# Substitutions in a minibinder against a PilZ domain-containing protein

The target was a PilZ domain-containing protein from Gammaproteobacteria.

Target sequence: MRQHSRFSFRHISSIQVTNRLNGEPMGYVADLSLGGLRLVAKQPLAVGGCYEMVLHVPGHGERVRQIEAVVICQWSRKDSRRDSFEMGFALDRPSAEFTAMVAEQLPRRRKVY

Starting binder sequence: SREREIEMLKFMRDALEEQVKGKKVDVKKVMKKVEKLAKGNEEAEYLAKRGKRVLSQNKKEAKKQMIDNLNNKIKKAEQ

Backbone model:
Amino acid sequence: MRQHSRFSFRHISSIQVTNRLNGEPMGYVADLSLGGLRLVAKQPLAVGGCYEMVLHVPGHGERVRQIEAVVICQWSRKDSRRDSFEMGFALDRPSAEFTAMVAEQLPRRRKVY
Amino acid sequence: SREREIEMLKFMRDALEEQVKGKKVDVKKVMKKVEKLAKGNEEAEYLAKRGKRVLSQNKKEAKKQMIDNLNNKIKKAEQ
Repeated sequence: MRQHSRFSFRHISSIQVTNRLNGEPMGYVADLSLGGLRLVAKQPLAVGGCYEMVLHVPGHGERVRQIEAVVICQWSRKDSRRDSFEMGFALDRPSAEFTAMVAEQLPRRRKVY
Repeated sequence: SREREIEMLKFMRDALEEQVKGKKVDVKKVMKKVEKLAKGNEEAEYLAKRGKRVLSQNKKEAKKQMIDNLNNKIKKAEQ
């Protein structure tokens, strides 16, 4: 019996994001959830803007999975300590591949007895 | 069709460009045509819903971003 499941946090900050339409870098993932993501970038994105993203997710070995997601920028905040912008995005349409990837990255739920 | 898709994309893009220039746009009229052009194509219908949201919002930078999206899609469709 385990008192709790330790979760392993994959290297989420190594997930780079590019714009699917023009290939330009958009930043890196700071957080993931089933419904969206938080991005850090040097330039702000438009709040209310809908972005077609490609997430470059490290896989097994040196493989990189490319996962597409369509998202809406919900908020944007300057991080003065890092001279960068932090932005929250919500999925605009369902994506089974995104959901599966997030499930692989999220820690297991803790059991406390 | 490809021609119908291009017509839809251009119509939405032109409407957004007029809004960015400060011109009044009858969003209901624009969307009536866009939805007609999109009918029967699942991806076009989704894009039409996305366009309706942006056309209805008072967010200039979001409109500019969508104009860029639509221009890229038009370019690809015309190839």

All structures and binding outcomes described here were predicted computationally, and none was measured.

1. Carrying Tyr46His/Arg50Met/Arg53Met, the binder formed a far weaker predicted interaction than the starting design, which served as the reference. In the binder's third helix, Tyr46 had rested against target Val70, Asp92 and Arg93, hydrogen bonding to Asp92. Arg50 had lain along target Cys50 and paired with Glu52, while Arg53 had covered target Ile72 and paired with Asp92. The variant could not be placed reliably on the target. Losing the phenol and these salt bridges together probably cost too much, though no single substitution can be blamed.

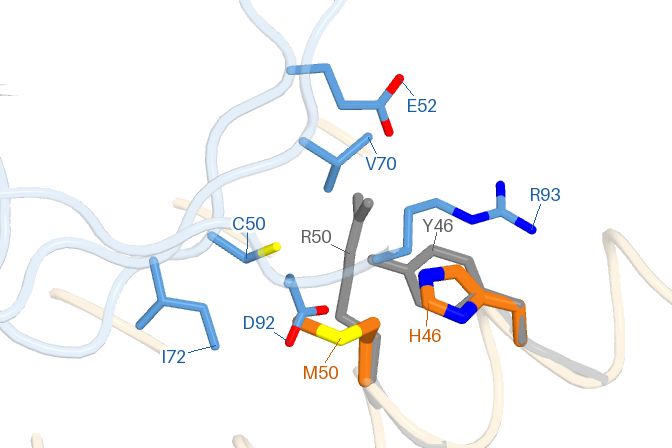
Arg50Met and Tyr46His laid onto the reference pose near target Cys50, Glu52, Val70, Ile72, Asp92 and Arg93, with old side chains gray, new ones orange and target residues blue. Only one of the repeated predictions is pictured each time, with dashes for its possible hydrogen bonds; only those that persist from model to model count as bonds in the text.

2. Tyr46Asn/Arg50Ile was predicted to make a much worse binder, again with no dependable pose. Asparagine offers little of the surface that tyrosine had laid against the target, and isoleucine cannot form a salt bridge with target Glu52. Keeping binder Arg53 was evidently not enough.

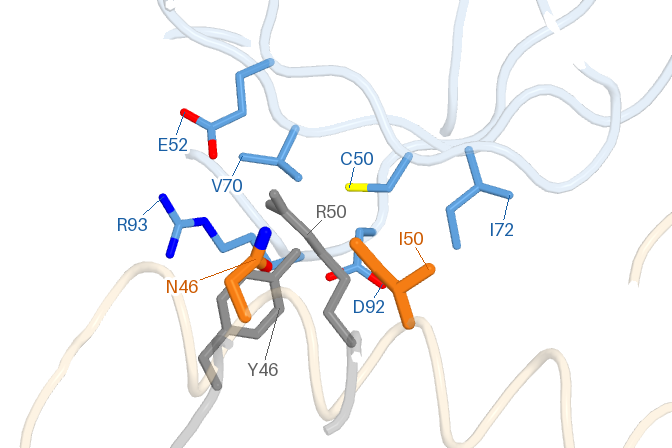
Arg50Ile and Tyr46Asn with target Cys50, Glu52, Val70, Ile72, Asp92 and Arg93.

3. Where Glu61Lys was made, predicted affinity was preserved, and the reference stayed as it was. Either side chain, projecting from the binder's fourth helix, only grazed target Ala46. With no charged partner in contact, reversing the charge presumably mattered little.

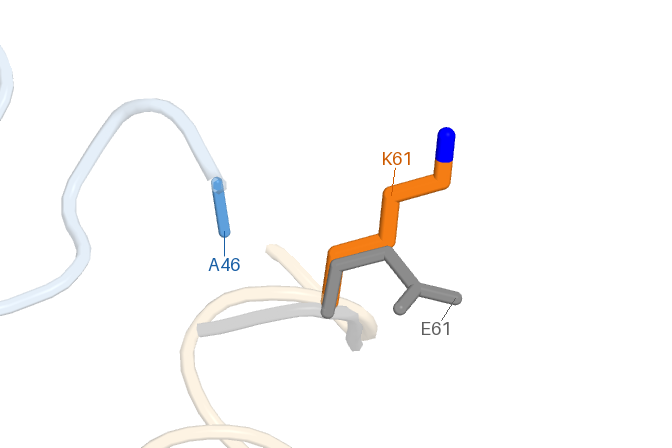
Glu61Lys beside target Ala46.

4. The computed consequence of Asn69Tyr for complex formation was a loss. In the fourth helix, Asn69 had leaned on target Leu21 and hydrogen bonded to the backbone of Cys50. Tyrosine kept the Leu21 contact but bonded to target Glu52 instead, while binder Lys73 lost both its salt bridge to Glu52 and its proximity to target Arg20. The new hydrogen bond seems to have been poor compensation for the backbone bond and the ion pair.

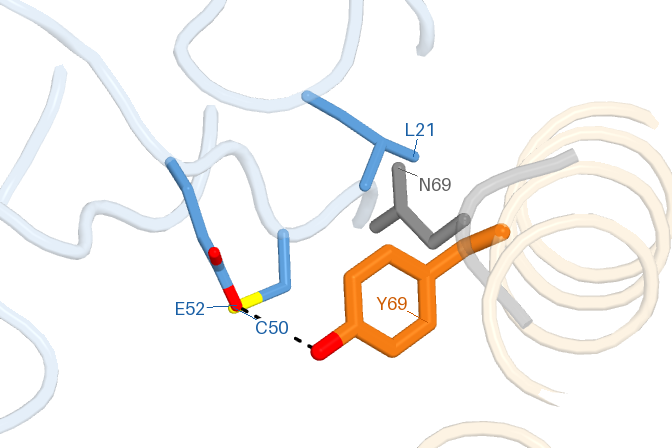
Asn69Tyr with target Leu21, Cys50 and Glu52.

5. Tyr46Ala/Asn69Glu was expected to weaken the complex severely, and no trustworthy pose emerged. Alanine removed the ring that had covered target Val70, Asp92 and Arg93. Glutamate, unlike asparagine, has no side-chain hydrogen bond donor to offer the backbone of target Cys50. Either change could have contributed.

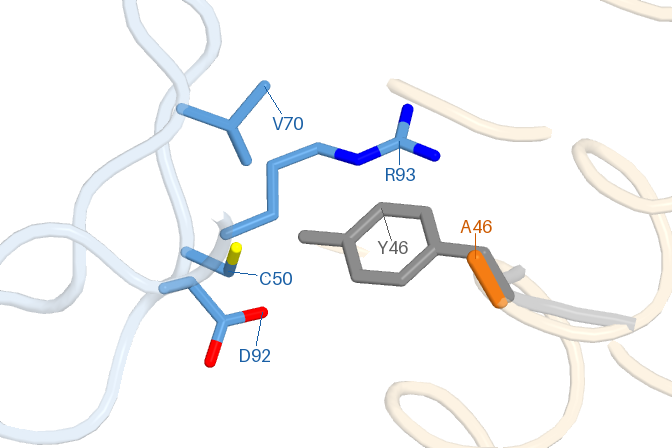
Tyr46Ala laid onto the reference pose, with target Cys50, Val70, Asp92 and Arg93.

6. The binder carrying Val54Phe outperformed the reference in predicted binding. Valine, in the third helix, had made no consistent contact, whereas phenylalanine reached target Gly49, Cys50 and Ile72. Glycine leaves the face of a strand accessible, so a hydrophobic side chain larger than valine plausibly fitted this space better. This variant became the reference.

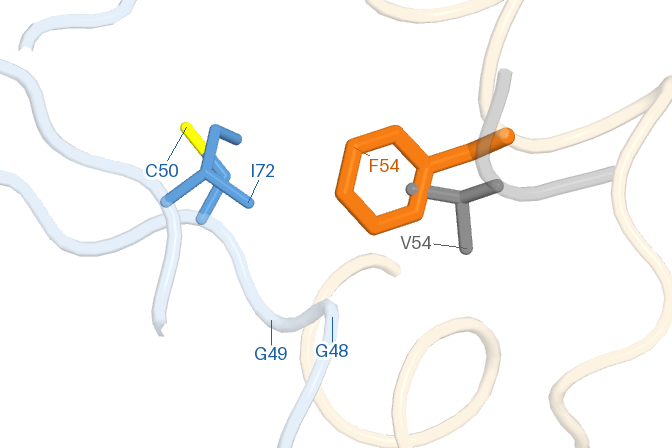
Val54Phe with target Gly48, Gly49, Cys50 and Ile72.

7. With Tyr46Glu, the binder's modelled interaction was far weaker than that of the new reference. There, Tyr46 had hydrogen bonded to target Asp92 and lain against Arg93. Glutamate might in principle have paired with that arginine, but the variant found no convincing pose. Loss of the ring was the likely problem, perhaps compounded by bringing a carboxylate near Asp92.

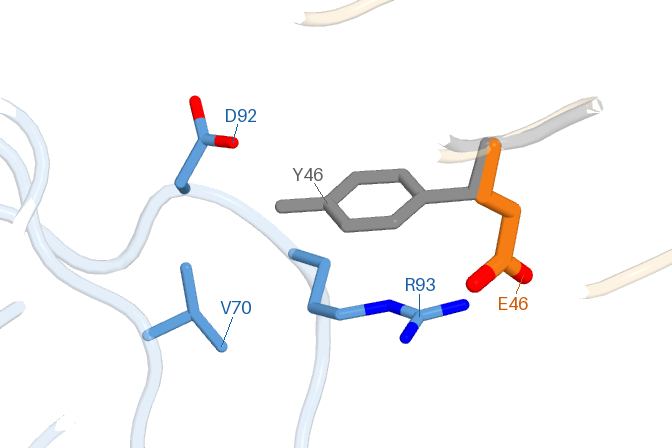
Tyr46Glu laid onto the reference pose, with target Val70, Asp92 and Arg93.

8. Tyr46Gln also gave what was predicted to be a much poorer binder, with its placement uncertain. Glutamine is neutral and can hydrogen bond, so repulsion from target Asp92 could not explain both this result and the previous one. The common factor was the missing aromatic ring, whose flat face probably suited the side chain of target Arg93.

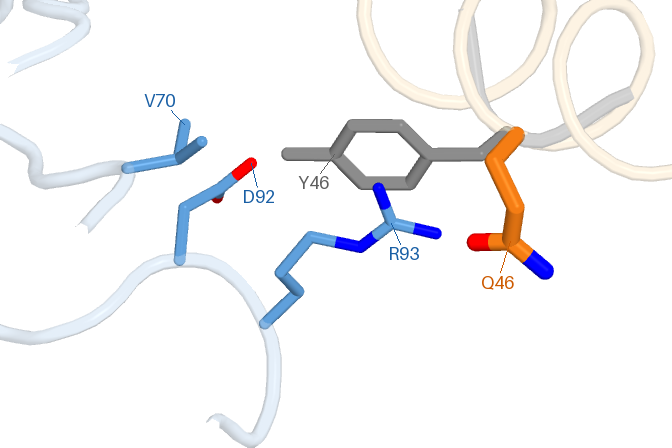
Tyr46Gln laid onto the reference pose, with target Val70, Asp92 and Arg93.

9. Where Glu43Asp/Phe54Ile/Glu61Asp was introduced, predicted affinity climbed. Asp43, in the third helix, kept the salt bridge to target Arg93 on a shorter side chain. Ile54 gave up the ring's packing and merely brushed target Gly48 and Cys50, and Asp61 remained at the margin by target Ala46. Elsewhere, binder Tyr46 lost its hydrogen bond to target Asp92 and gained contact with Pro94, binder Arg50 gained packing and a salt bridge with Asp92, and binder Gln65 lost its bond to the backbone of target Cys50. This variant alone could not show which substitution helped, and all three passed into the new reference.

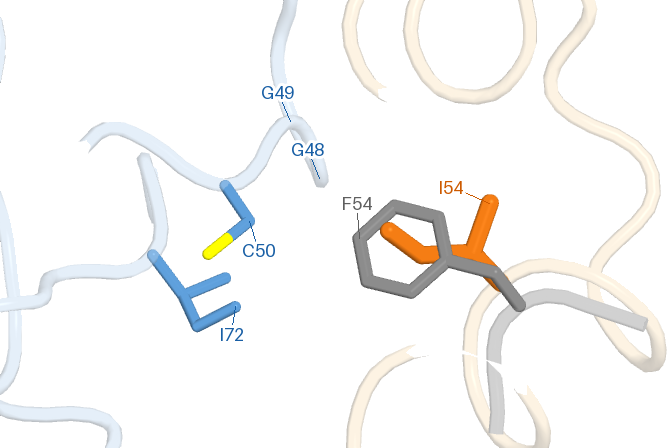
Phe54Ile with target Gly48, Gly49, Cys50 and Ile72.

10. For Lys59Tyr/Asp68Tyr/Asn69Met, the computed effect on complex formation was a large loss. Lys59, in a binder loop, had only skimmed target Val47 and Gly48, and Asp68 had lacked a regular partner. Asn69 had held the backbone of target Cys50 through a hydrogen bond that methionine is ill equipped to replace. That made it the natural suspect, but with no reliable pose, the bulky tyrosines could not be cleared.

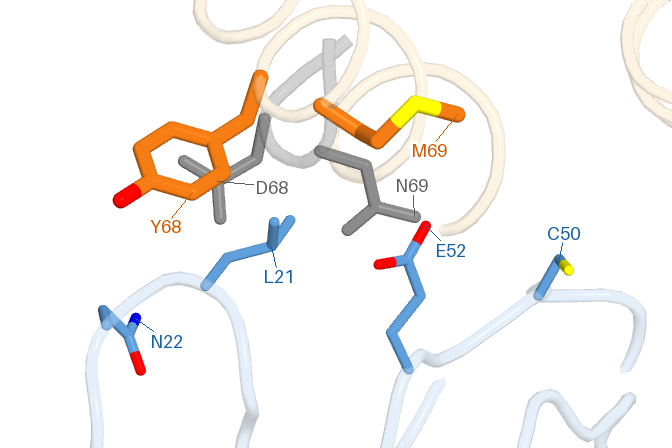
Asn69Met and Asp68Tyr with target Leu21, Asn22, Cys50 and Glu52.

11. Glu42Met/Gln65Tyr/Asn72Tyr was expected to weaken the complex greatly. Binder Glu42 had scarcely reached target Arg93, while Gln65 and Asn72, in the fourth helix, had sat against target Tyr51 and Leu21, respectively. Aromatic rings may have been too large for sites that amides already filled, although the variant's placement was too uncertain to show this.

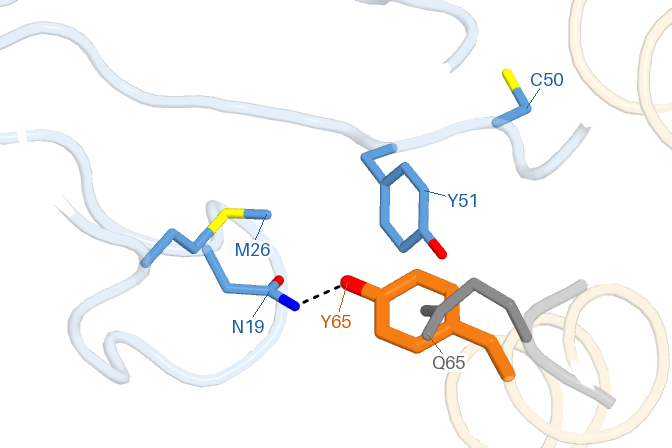
Gln65Tyr with target Asn19, Met26, Cys50 and Tyr51.

12. The binder carrying Ile54Phe roughly matched the reference in predicted binding, so Ile54 stayed. The ring recovered its packing against target Gly49, Cys50 and Ile72, where isoleucine had made only glancing contact with Gly48 and Cys50. The contacts do not explain the tie, but it suggests that the gain in variant 9 came from the other substitutions.

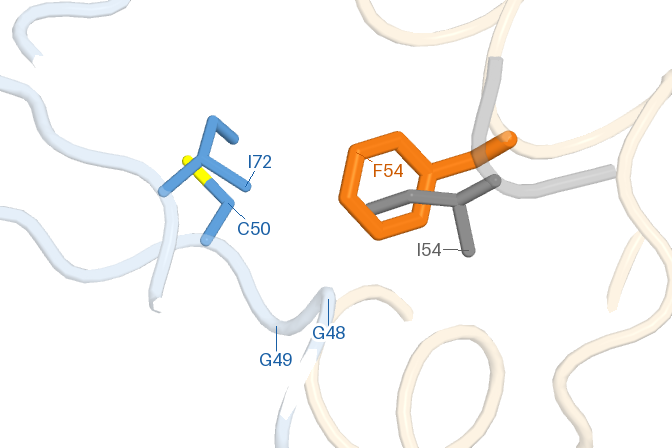
Ile54Phe with target Gly48, Gly49, Cys50 and Ile72.

13. Carrying Asp43Trp, the binder had a far weaker computed interaction than the reference and no well-defined pose. Aspartate had formed a salt bridge with target Arg93. The indole was probably too bulky for this polar site, and it may also have crowded binder Tyr46, one helical turn away.

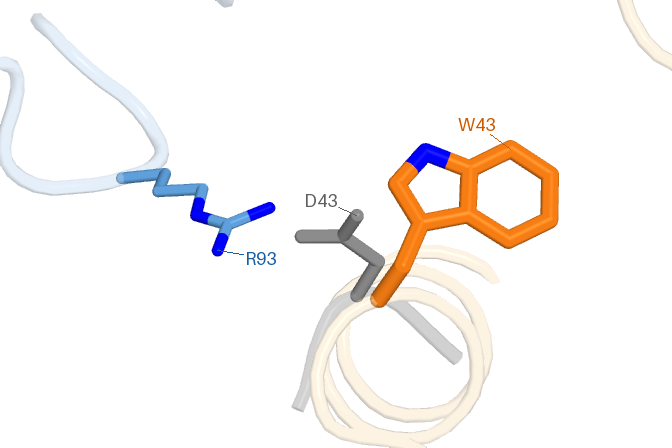
Asp43Trp laid onto the reference pose, beside target Arg93.

14. Asp26Asn/Tyr46Arg was predicted to be a worse binder. Position 26, in a binder loop, had no lasting target contact before or after. Tyr46 had rested on target Arg93 and Pro94, whereas Arg46 touched only Arg93, bringing like charges together, and binder Asp43 lost its salt bridge to that residue. The contacts therefore pointed to position 46, though an effect of Asp26Asn was not excluded.

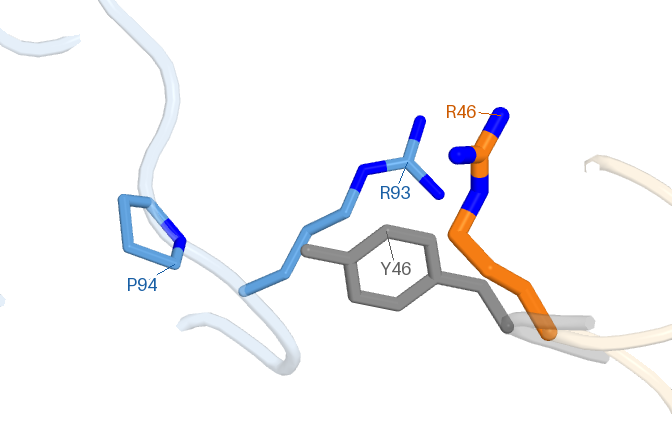
Tyr46Arg with target Arg93 and Pro94.

15. Where Lys73Arg was made, predicted affinity fell sharply. Both side chains, in the fourth helix, paired with target Glu52 and lay near Arg20, but arginine lost the packing against Leu21. Farther away, binder Arg50 left target Asp92 and settled against Glu52, binder Tyr46 traded target Pro94 for a hydrogen bond to Asp92, and binder Gln65 regained its backbone bond to target Cys50. The broader guanidinium may have fitted poorly beside Arg20 and Leu21, but these shifts hardly account for so large a loss.

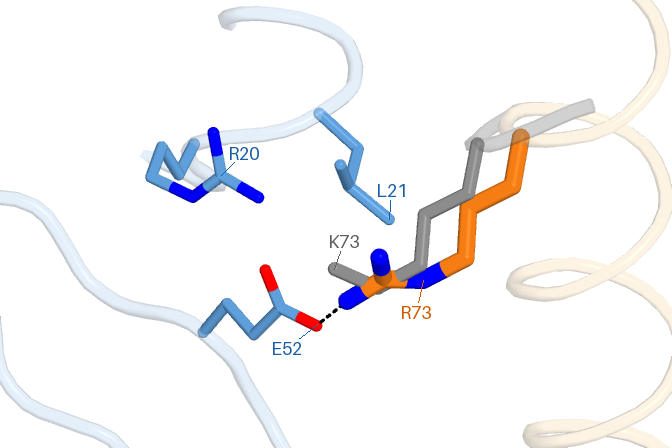
Lys73Arg with target Arg20, Leu21 and Glu52.

16. The modelled consequence of Asp43Glu was a loss in binding. The salt bridge to target Arg93 survived, yet the surrounding changes of variant 9 were reversed. Binder Tyr46 left target Pro94 and bonded to Asp92, binder Arg50 let go of Asp92, and binder Gln65 again bonded to the backbone of target Cys50. By isolating position 43, this variant supported Glu43Asp as a source of the earlier gain. Since the charge was unchanged, side-chain length probably made the difference.

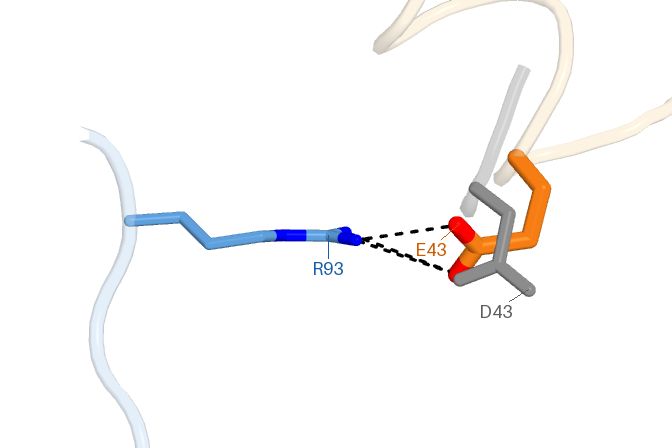
Asp43Glu beside target Arg93.

17. Met66Glu/Asp68Glu was expected to strengthen the complex, and this variant became the reference. Neither fourth-helix position had engaged the target consistently. Now Glu68 hydrogen bonded to target Asn22, plausibly through its longer reach, and Glu66 lightly touched Cys50, but neither was tested alone. Binder Tyr46 moved from target Pro94 to Val70 and Asp92, recovering its hydrogen bond, and binder Arg50 released Asp92. The Pro94 contact and that extra salt bridge, also lost in variants 15 and 16, were thus apparently dispensable.

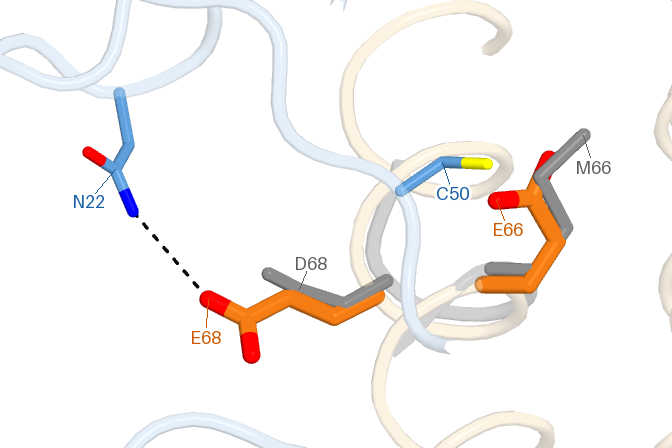
Asp68Glu and Met66Glu with target Asn22 and Cys50.

18. The binder carrying Asp43Asn was about level with the reference in predicted binding, and Asp43 was retained. A hydrogen bond to target Arg93 replaced the salt bridge. Taken with the glutamate and tryptophan results, this suggested that a short polar side chain mattered more here than a negative charge.

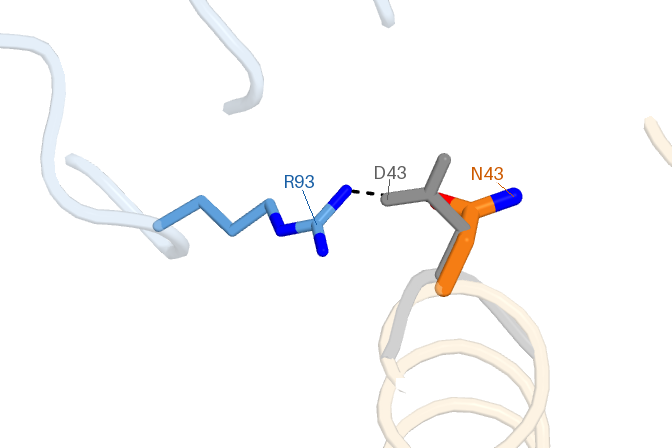
Asp43Asn beside target Arg93.

The best design was variant 17, which differed from the start by Glu43Asp/Val54Ile/Glu61Asp/Met66Glu/Asp68Glu. It was predicted to bind far better than the starting design, and its interface was modelled with confidence.

Final binder sequence: SREREIEMLKFMRDALEEQVKGKKVDVKKVMKKVEKLAKGNEDAEYLAKRGKRILSQNKKDAKKQEIENLNNKIKKAEQ

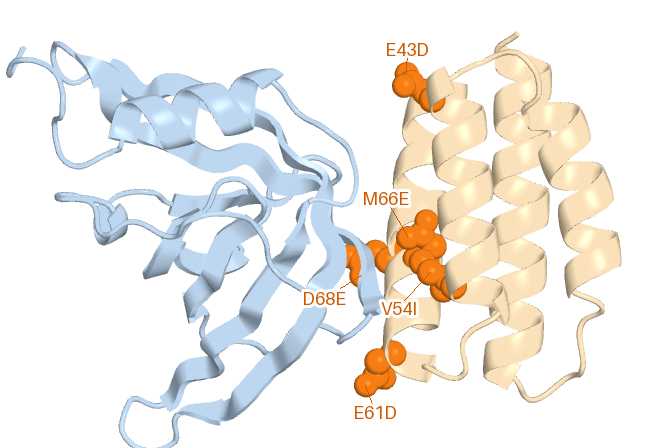
The whole final complex, with the target pale blue, the binder pale orange and side chains that differ from the start as orange spheres.

On the binder's third helix, the predictions favored tyrosine at 46, lying against target Val70, Asp92 and Arg93, and every variant that replaced it fared worse. They preferred a short polar residue, aspartate or asparagine, at 43 facing Arg93. At 54, phenylalanine improved on valine, and isoleucine later did as well as phenylalanine. Binder Arg50 and Arg53 supplied salt bridges to target Glu52 and Asp92, although neither was substituted alone.

On the fourth helix, the predictions favored asparagine at 69 for the backbone of target Cys50, and lysine at 73 for target Glu52 and Leu21. Glutamates at 66 and 68 helped as a pair, the latter reaching target Asn22. Binder Ala62, Gln65 and Asn72 completed the packing against target Gly48, Tyr51 and Leu21, respectively, while position 61 tolerated either charge. The changes to avoid, by these predictions, were removing the ring at 46, lengthening or enlarging residue 43, and placing tyrosine at 69 or arginine at 73. Aromatic bulk at 65 and 72 also looked unfavorable, though it was tested only in combination.